# Side-chain swaps in a minibinder against Bacteroidales lysozyme

The target was a lysozyme from Bacteroidales.

Target sequence: MTYRYLILLMFISGCLSIRAQTVSKFELAVTAIKWFERLHGPSNYPYVGYGHRLKHGEKLSWRMSERKADALLRKDLQGLCAVFRGFGRDSILLATLAYNVGAARLLGYGKIPQSRLVSKLKRGDRNIYKEYVTFRCWNGKVIPSIELRRKVEFLLLYEK

Starting binder sequence: MAKDKKKKDKKDDKKDEKDDEIDDEELEFYEKMEEKARKLLKKDDVPPYSEENVVDIIKDLTKDLKKFEKKKKKKK

Predicted structure:
Amino acid sequence: MTYRYLILLMFISGCLSIRAQTVSKFELAVTAIKWFERLHGPSNYPYVGYGHRLKHGEKLSWRMSERKADALLRKDLQGLCAVFRGFGRDSILLATLAYNVGAARLLGYGKIPQSRLVSKLKRGDRNIYKEYVTFRCWNGKVIPSIELRRKVEFLLLYEK
Amino acid sequence: MAKDKKKKDKKDDKKDEKDDEIDDEELEFYEKMEEKARKLLKKDDVPPYSEENVVDIIKDLTKDLKKFEKKKKKKK
């Protein structure tokens, strides 16, 4: 019994030290997403919560509490961080972008080519500001509010 | 904001962007904004995940970004 408690205490202490910095960046991303998405109302179908797109068969209400919307956002963002885990320090930046534009636009899927952003990151090119901000269009037009969001996300989350 | 979540899989990025070099004014502005953001995120010894503090930072950065875009438009 005593040995089990000693191992648990060491594990908890180590975990807290390692996680403090990672939690800070993830929490920064969550707050940024909440700010730009806002809590969605009934006119935002098929999006609910903080911009969660309803999946086929999902039974989620736009009337969900903020607490439930927060948990849903965190689950979605954690899943995207796992998708981009191989990008190391860029994982939270890419997950935050993908939350809005979808992972396929970044990684490629089927006939969708891999983005220049991801291509540059894979070869170690750190000059990616333009490639990140270029995700700013709707129906072929630059949307100023989207461009502004990209710039703020990059300033908050990009790690040189 | 709802339209921001629509797919941007239509050709957005490269076709809508001019293939110009970043001029010195834009580069200088970005470097100042990056330094400002770094300082704001470290200012209060408290983890930057304080929701209220992060929202204030976002508002401050947004204000400066909008000012620069307005000045850039008028200098044509």

All structures and binding effects described here were predicted by computation, not measured.

## K5S/D20Y/I22M

K5S/D20Y/I22M seemed to enhance predicted affinity. In the binder's first loop, D20 had made a backbone hydrogen bond to target K130. Y20 instead lay against target K130, V133, R136 and K151 and hydrogen-bonded to K151, while M22 added target Y129 to the K130 contact of I22. In helix 1, K5S gave up a salt bridge to target E37 and contacts around H40 and Y47, and the binder settled differently.

Tyrosine's ring suits the hydrocarbon stems of lysine and arginine, and its hydroxyl can engage their tips. That may explain the gain, although no swap was tested alone. This mutant became the parent.

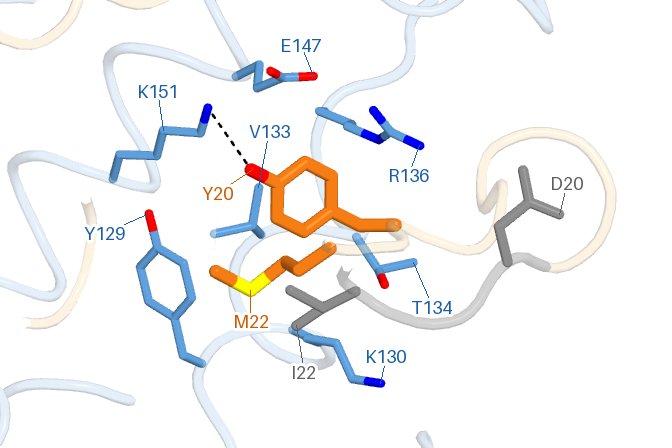
D20Y and I22M with target Y129, K130, V133, R136 and K151, the old binder laid onto the new pose, showing old side chains in gray, new ones in orange and target residues in blue. Here and below, any dashes link polar atoms that lie close in one sampled model; only those that persist from model to model count as bonds in the text.

## D44F/L61I/E69D

Judged against the parent, the D44F/L61I/E69D mutant's modelled hold on the target was neither firmer nor looser. At the end of binder helix 2, F44 grazed target V23, where aspartate had made no lasting contact. In helix 3, I61 stayed lightly against target L155 and L156 and also brushed V152. D69, though shorter than glutamate, kept both the salt bridge to target K151 and the proximity to negatively charged E147. The helix 3 chemistry was thus largely conserved, and the parent was retained.

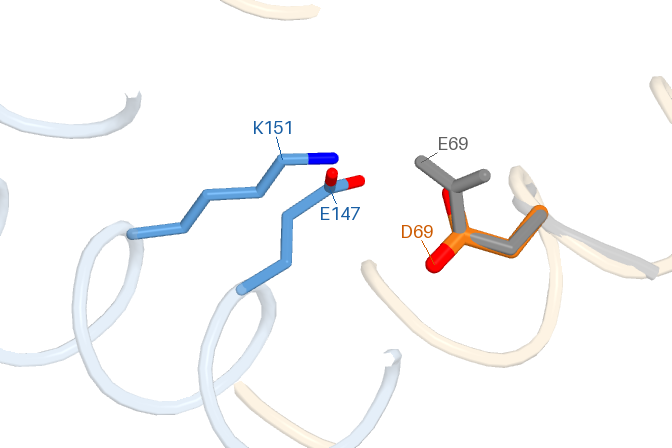
E69D with target E147 and K151.

## D13G

For D13G, the model expected binding to hold. D13, in the binder's first loop, had rested against target R105, whereas glycine only skimmed W138 and N139. Binder K14 and K15 gained hydrogen bonds to target N139 and N100, respectively, while the salt bridge from binder E51 to target K34 disappeared. Glycine's flexibility may have let the loop trade one set of contacts for another. The swap was not kept.

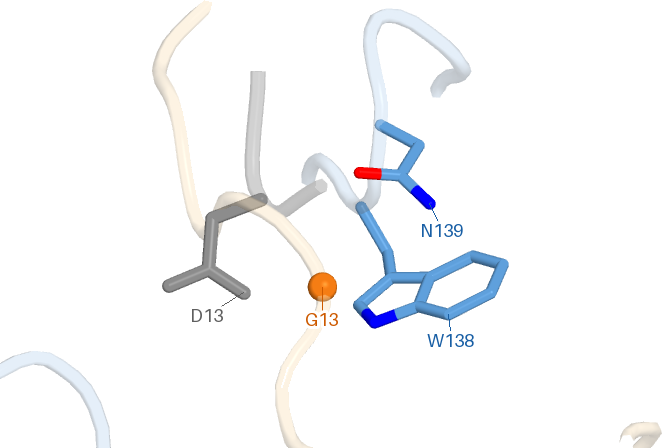
D13G with target W138 and N139, the old binder laid onto the new pose.

## D13W/D19Y/L61F

D13W/D19Y/L61F appeared to leave predicted affinity intact. In the binder loop, W13 left target R105 for the nonpolar I112 and P113. Y19 could not keep aspartate's salt bridge to target R116, but it lay against that residue and preserved the backbone hydrogen bond to R136. In helix 3, F61 pressed more fully on target L155 and L156, while binder Y30 lost L155 and binder L41 lost L28. New aromatic packing may have offset the losses. The parent was unchanged.

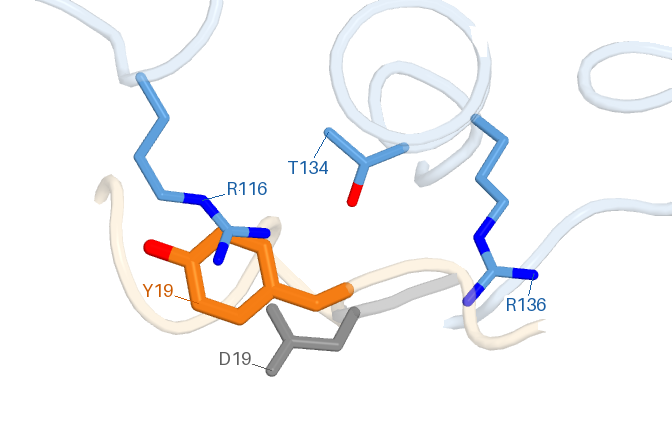
D19Y with target R116, T134 and R136.

## E17F

Relative to the parent, E17F was predicted to grip the target about equally well. The binder's loop glutamate had lain against target F135, but the phenylalanine found no stable partner. A nearby aromatic residue on the target did not guarantee ring stacking, and the lost contact apparently mattered little. E17 was retained.

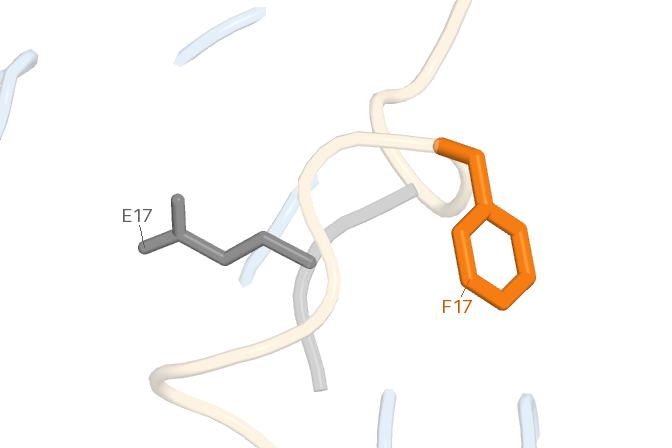
E17F with the old binder laid onto the new pose and no target residue close enough to be drawn.

## Y49F

With Y49F, binding was expected to stay level. In the loop between binder helices 2 and 3, the ring moved from target V23 to L28, and the salt bridge between binder E51 and target K34 was lost. Either ring could find a nonpolar partner, suggesting that the tyrosine hydroxyl was dispensable. The swap was not carried forward.

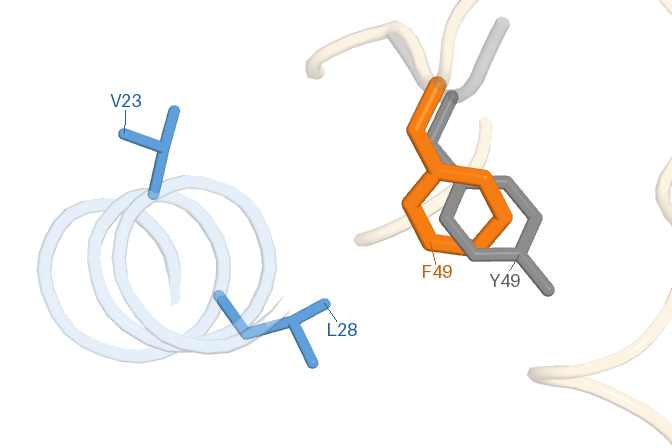
Y49F with target V23 and L28.

## K10N/E51K/L65H

K10N/E51K/L65H seemed not to alter computed affinity. Binder loop residue 10 lost its faint contact with target Y47, and the charge reversal at 51, in helix 3, removed the salt bridge to target K34. Farther along that helix, H65 lay against target L148 and K151 as leucine had. Binder E69 lost its salt bridge to K151, while binder L61 settled closer to target V152 and L155. Neither salt bridge appeared essential, although the repacking could have masked a cost. The parent was kept.

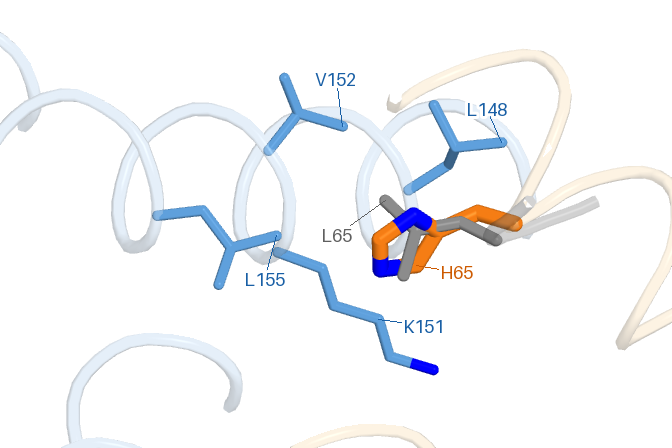
L65H with target L148, K151, V152 and L155.

## K10L/Y49I/V54L

Compared with the parent, the K10L/Y49I/V54L mutant's predicted hold was looser. In the binder loops, L10 gained a nonpolar contact with target V101, but I49 lost V23 and found no replacement. L54, in helix 3, still met target L28 and T31. Binder I58 lost its contact with target V152, and binder D16 its hydrogen bond to G140.

Isoleucine may have lacked the reach of a ring at 49, or the larger residue at 54 may have displaced helix 3. These effects could not be separated, and the mutant was discarded.

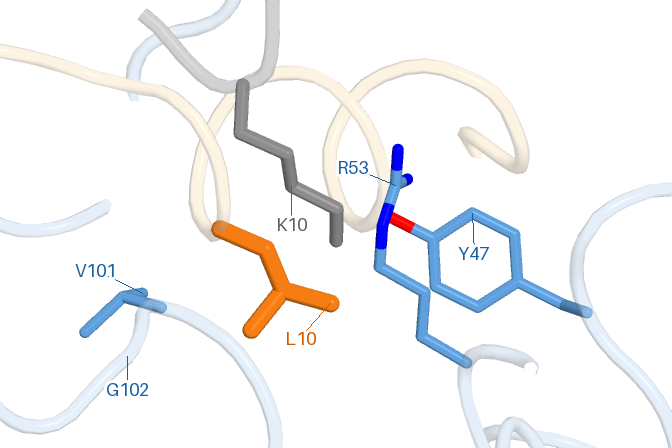
K10L with target Y47, R53, V101 and G102, the old binder laid onto the new pose.

## L61F

For L61F, the model expected binding to fall sharply. L61, in binder helix 3, had only light contact with target L155 and L156. The mutant could not be placed reliably on the target, so its contacts offered no explanation. A rigid ring might fit poorly where leucine sat, but the same swap had been tolerated alongside D13W/D19Y, so any such penalty depended on context. L61 was retained.

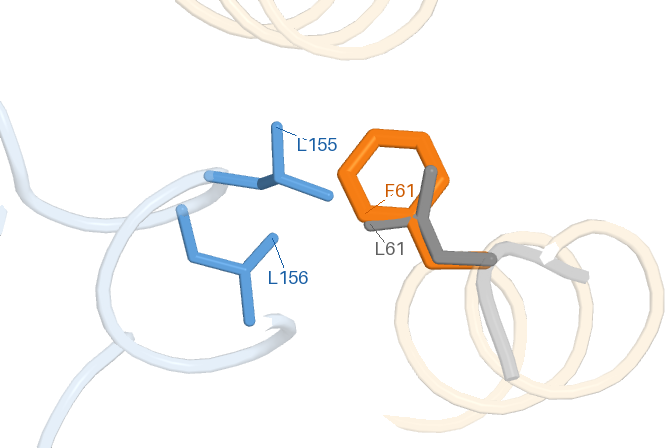
L61F with target L155 and L156.

## I57T/K59R/L61F

I57T/K59R/L61F seemed to diminish predicted affinity severely. All the swaps lay in binder helix 3, where I57 had brushed target L156, K59 had rested on W35, and L61 had skimmed L155 and L156. No trustworthy bound arrangement emerged. Because L61F alone had produced a similarly large drop, the result said little about the more polar threonine at 57 or the charge-preserving arginine at 59. None was kept.

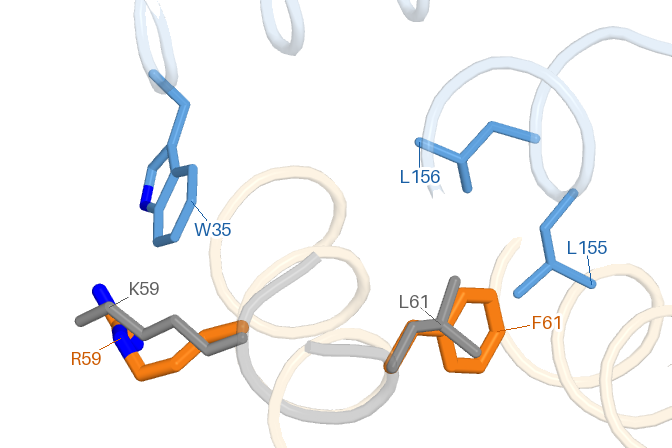
L61F and K59R with target W35, L155 and L156.

## K10V/Y30F/P48H

Against the parent, the K10V/Y30F/P48H mutant's computed hold was essentially the same. In binder helix 2, F30 kept tyrosine's contacts with target Y129, F154 and L155, consistent with packing that needed no hydroxyl. In the loops, V10 lost a marginal contact with target Y47, and H48 lost proline's contact with Q21. Both seemed expendable in this combination, and the parent stood.

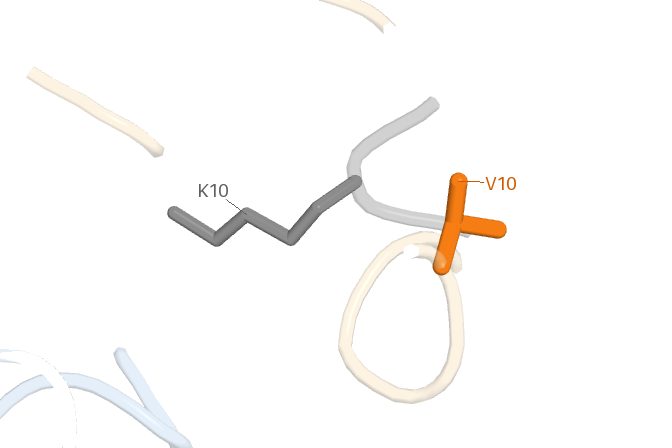
K10V with the old binder laid onto the new pose and no target residue close enough to be drawn.

## D44I

For D44I, the model expected binding to rise. At the end of binder helix 2, aspartate had had no consistent target partner. Isoleucine made glancing contact with target V23, and the binder's placement changed.

So light a contact did not fully explain the gain. Removing a charge beside a nonpolar residue, or reseating the binder, may have helped. Phenylalanine had also reached V23 with no net benefit, although other swaps accompanied it, so a general preference for nonpolar residues was not established. D44I was carried forward into the new parent.

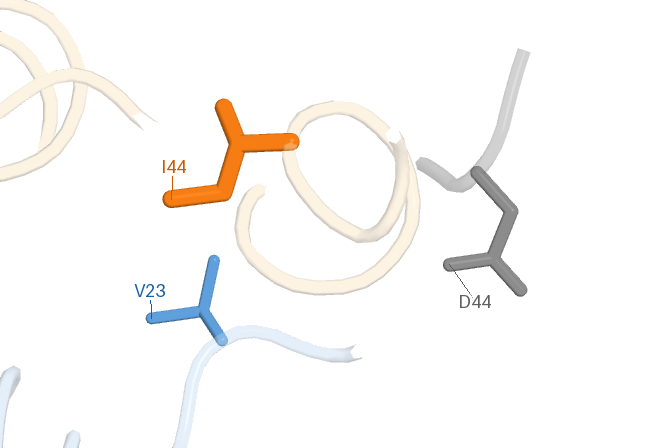
D44I with target V23, the old binder laid onto the new pose.

## Y30Q

Y30Q appeared to preserve predicted affinity. The tyrosine in binder helix 2 had spanned target Y129, F154 and L155. Glutamine retained only Y129 but formed a hydrogen bond to it, and binder E34 came to lie against L155. These new interactions may have compensated for the missing ring. The parent kept Y30.

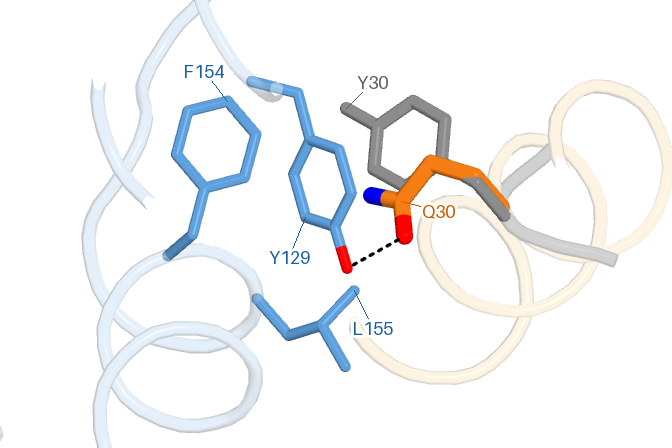
Y30Q with target Y129, F154 and L155.

## D4Q

Set beside the parent, the D4Q mutant's modelled hold was no tighter and no weaker. In binder helix 1, the longer, uncharged glutamine reached target I146, whereas aspartate had made no persistent contact. A polar side chain touching isoleucine probably buried too little nonpolar surface to matter. The swap was not adopted.

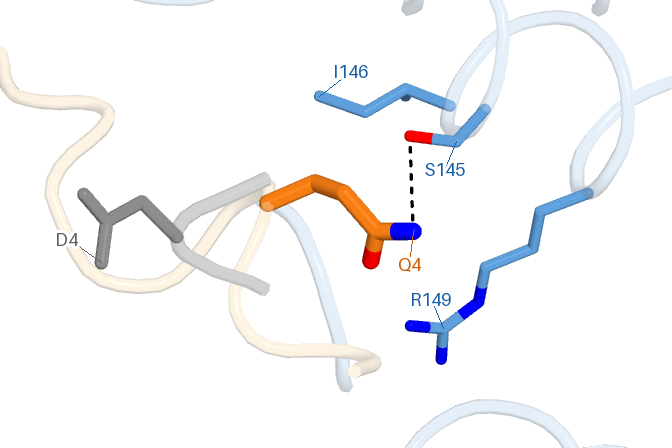
D4Q with target S145, I146 and R149.

## L61Q

With L61Q, binding was expected to drop steeply. Leucine in binder helix 3 had lightly touched target L155 and L156, and glutamine lay against L155 alone. Binder R38 also came near the like-charged target K160.

Placing an amide in this nonpolar region probably cost hydration without supplying a hydrogen-bond partner. L61 may also have supported the binder's own helix packing, which would explain sensitivity out of proportion to its target contacts. The mutant was discarded.

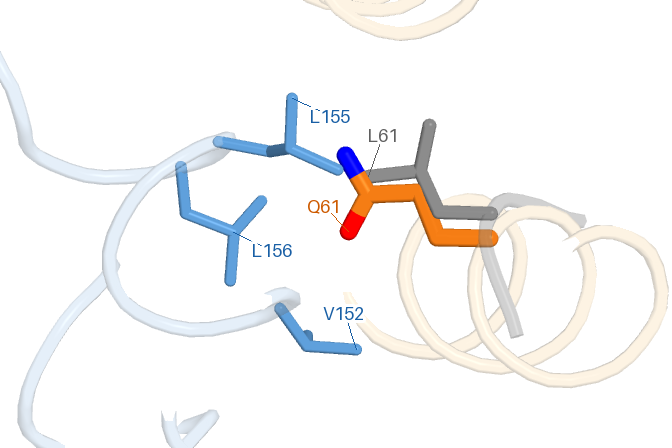
L61Q with target V152, L155 and L156.

## I57Q

I57Q seemed to diminish predicted affinity. Isoleucine, one helical turn before binder L61, had grazed target L156. Glutamine lost that contact, and although L61 drew closer to L156, this evidently did not compensate. The result suggested that position 57 helped to complete the nonpolar surface of helix 3. The earlier I57T mutant was compatible with that reading but was confounded by L61F. I57 was retained.

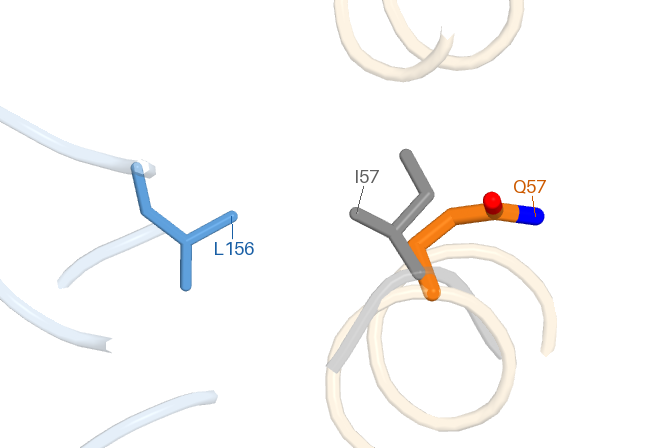
I57Q with target L156.

## K6Q/D13G/Y30Q

Judged against the parent, the K6Q/D13G/Y30Q mutant's predicted hold was neither firmer nor looser. In binder helix 1, Q6 exchanged lysine's faint contacts with target E37 and H40 for closer ones with Y47 and N100. In the loop, G13 left the vicinity of target R105 and W138 and just reached I112. Q30, in helix 2, again kept only target Y129.

Binder A2 and K18 gained hydrogen bonds, while binder Y20 lost its backbone bond to target T134 and binder E34 its salt bridge to K160. The exchanges appeared to balance, and the parent remained in place.

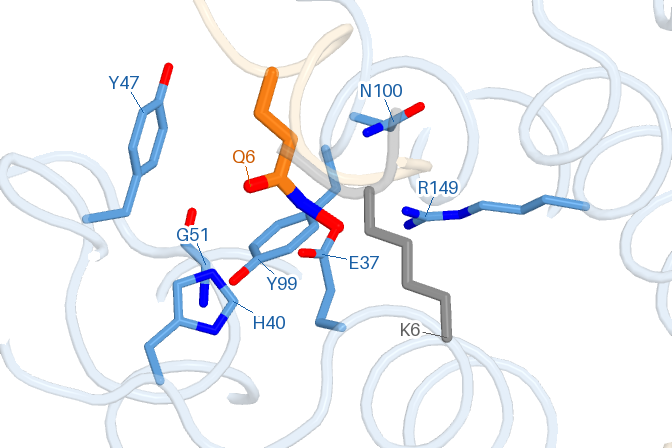
K6Q with target E37, H40, Y47 and N100, the old binder laid onto the new pose.

## D12G

For D12G, the model expected binding to remain as it was. Neither aspartate nor glycine at this binder loop position engaged the target consistently. The binder moved, bringing its R38 near the like-charged target K160, with no evident net cost. The side chain at 12 seemed unimportant to the interface, and the swap was not kept.

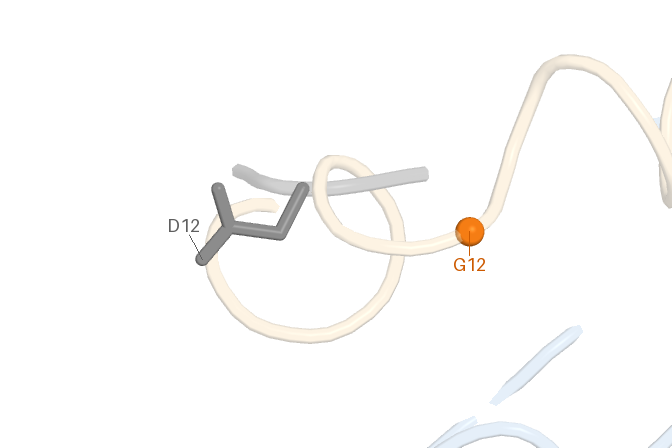
D12G with the old binder laid onto the new pose and no target residue close enough to be drawn.

## D19E

D19E seemed to leave computed affinity intact. Glutamate preserved both the salt bridge to target R116 and the backbone hydrogen bond to R136, so the binder loop apparently accommodated the extra methylene. That backbone bond had also survived with tyrosine, as might be expected of an interaction that does not use the binder's side chain. D19 was retained.

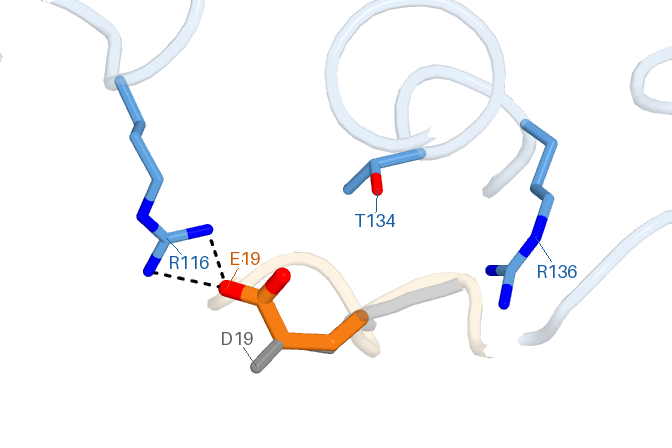
D19E with target R116, T134 and R136.

## The resulting design

The best design carried K5S/D20Y/I22M/D44I. It was predicted to bind better than the starting binder, and its interface was modelled with confidence.

Final binder sequence: MAKDSKKKDKKDDKKDEKDYEMDDEELEFYEKMEEKARKLLKKIDVPPYSEENVVDIIKDLTKDLKKFEKKKKKKK

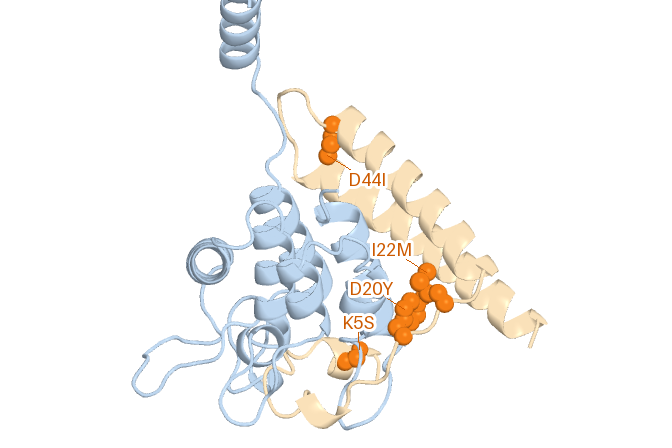
The whole final complex, with the target in pale blue, the binder in pale orange and side chains that differ from the start as orange spheres.

## What the predictions favored

The predictions favored a largely nonpolar face on binder helices 2 and 3, covering target L28, W35, L148, V152, L155 and L156. Binder M33, A37, L41, V54, V55, I58, T62 and L65 supplied much of that face, although most were never varied. The clearest requirements were at binder 57 and 61, despite their light contacts. Both favored aliphatic side chains, with isoleucine at 57 and leucine at 61, where isoleucine was also tolerated in combination.

Beside this face, the predictions favored tyrosine at binder 20 and methionine at 22, against the target surface around Y129, K130 and K151, though these were introduced together with K5S. Near target V23, isoleucine was preferred to aspartate at binder 44, and either tyrosine or phenylalanine served at 49. Binder 30 accepted a ring or glutamine against target Y129. Either acidic residue at binder 19 and 69 could pair with target R116 and K151, respectively, but neither salt bridge appeared indispensable. Swaps at binder 4, 12, 13 and 17 made little predicted difference.

The changes to avoid were glutamine at binder 57 or 61, phenylalanine at 61 on its own, and the K10L/Y49I/V54L combination.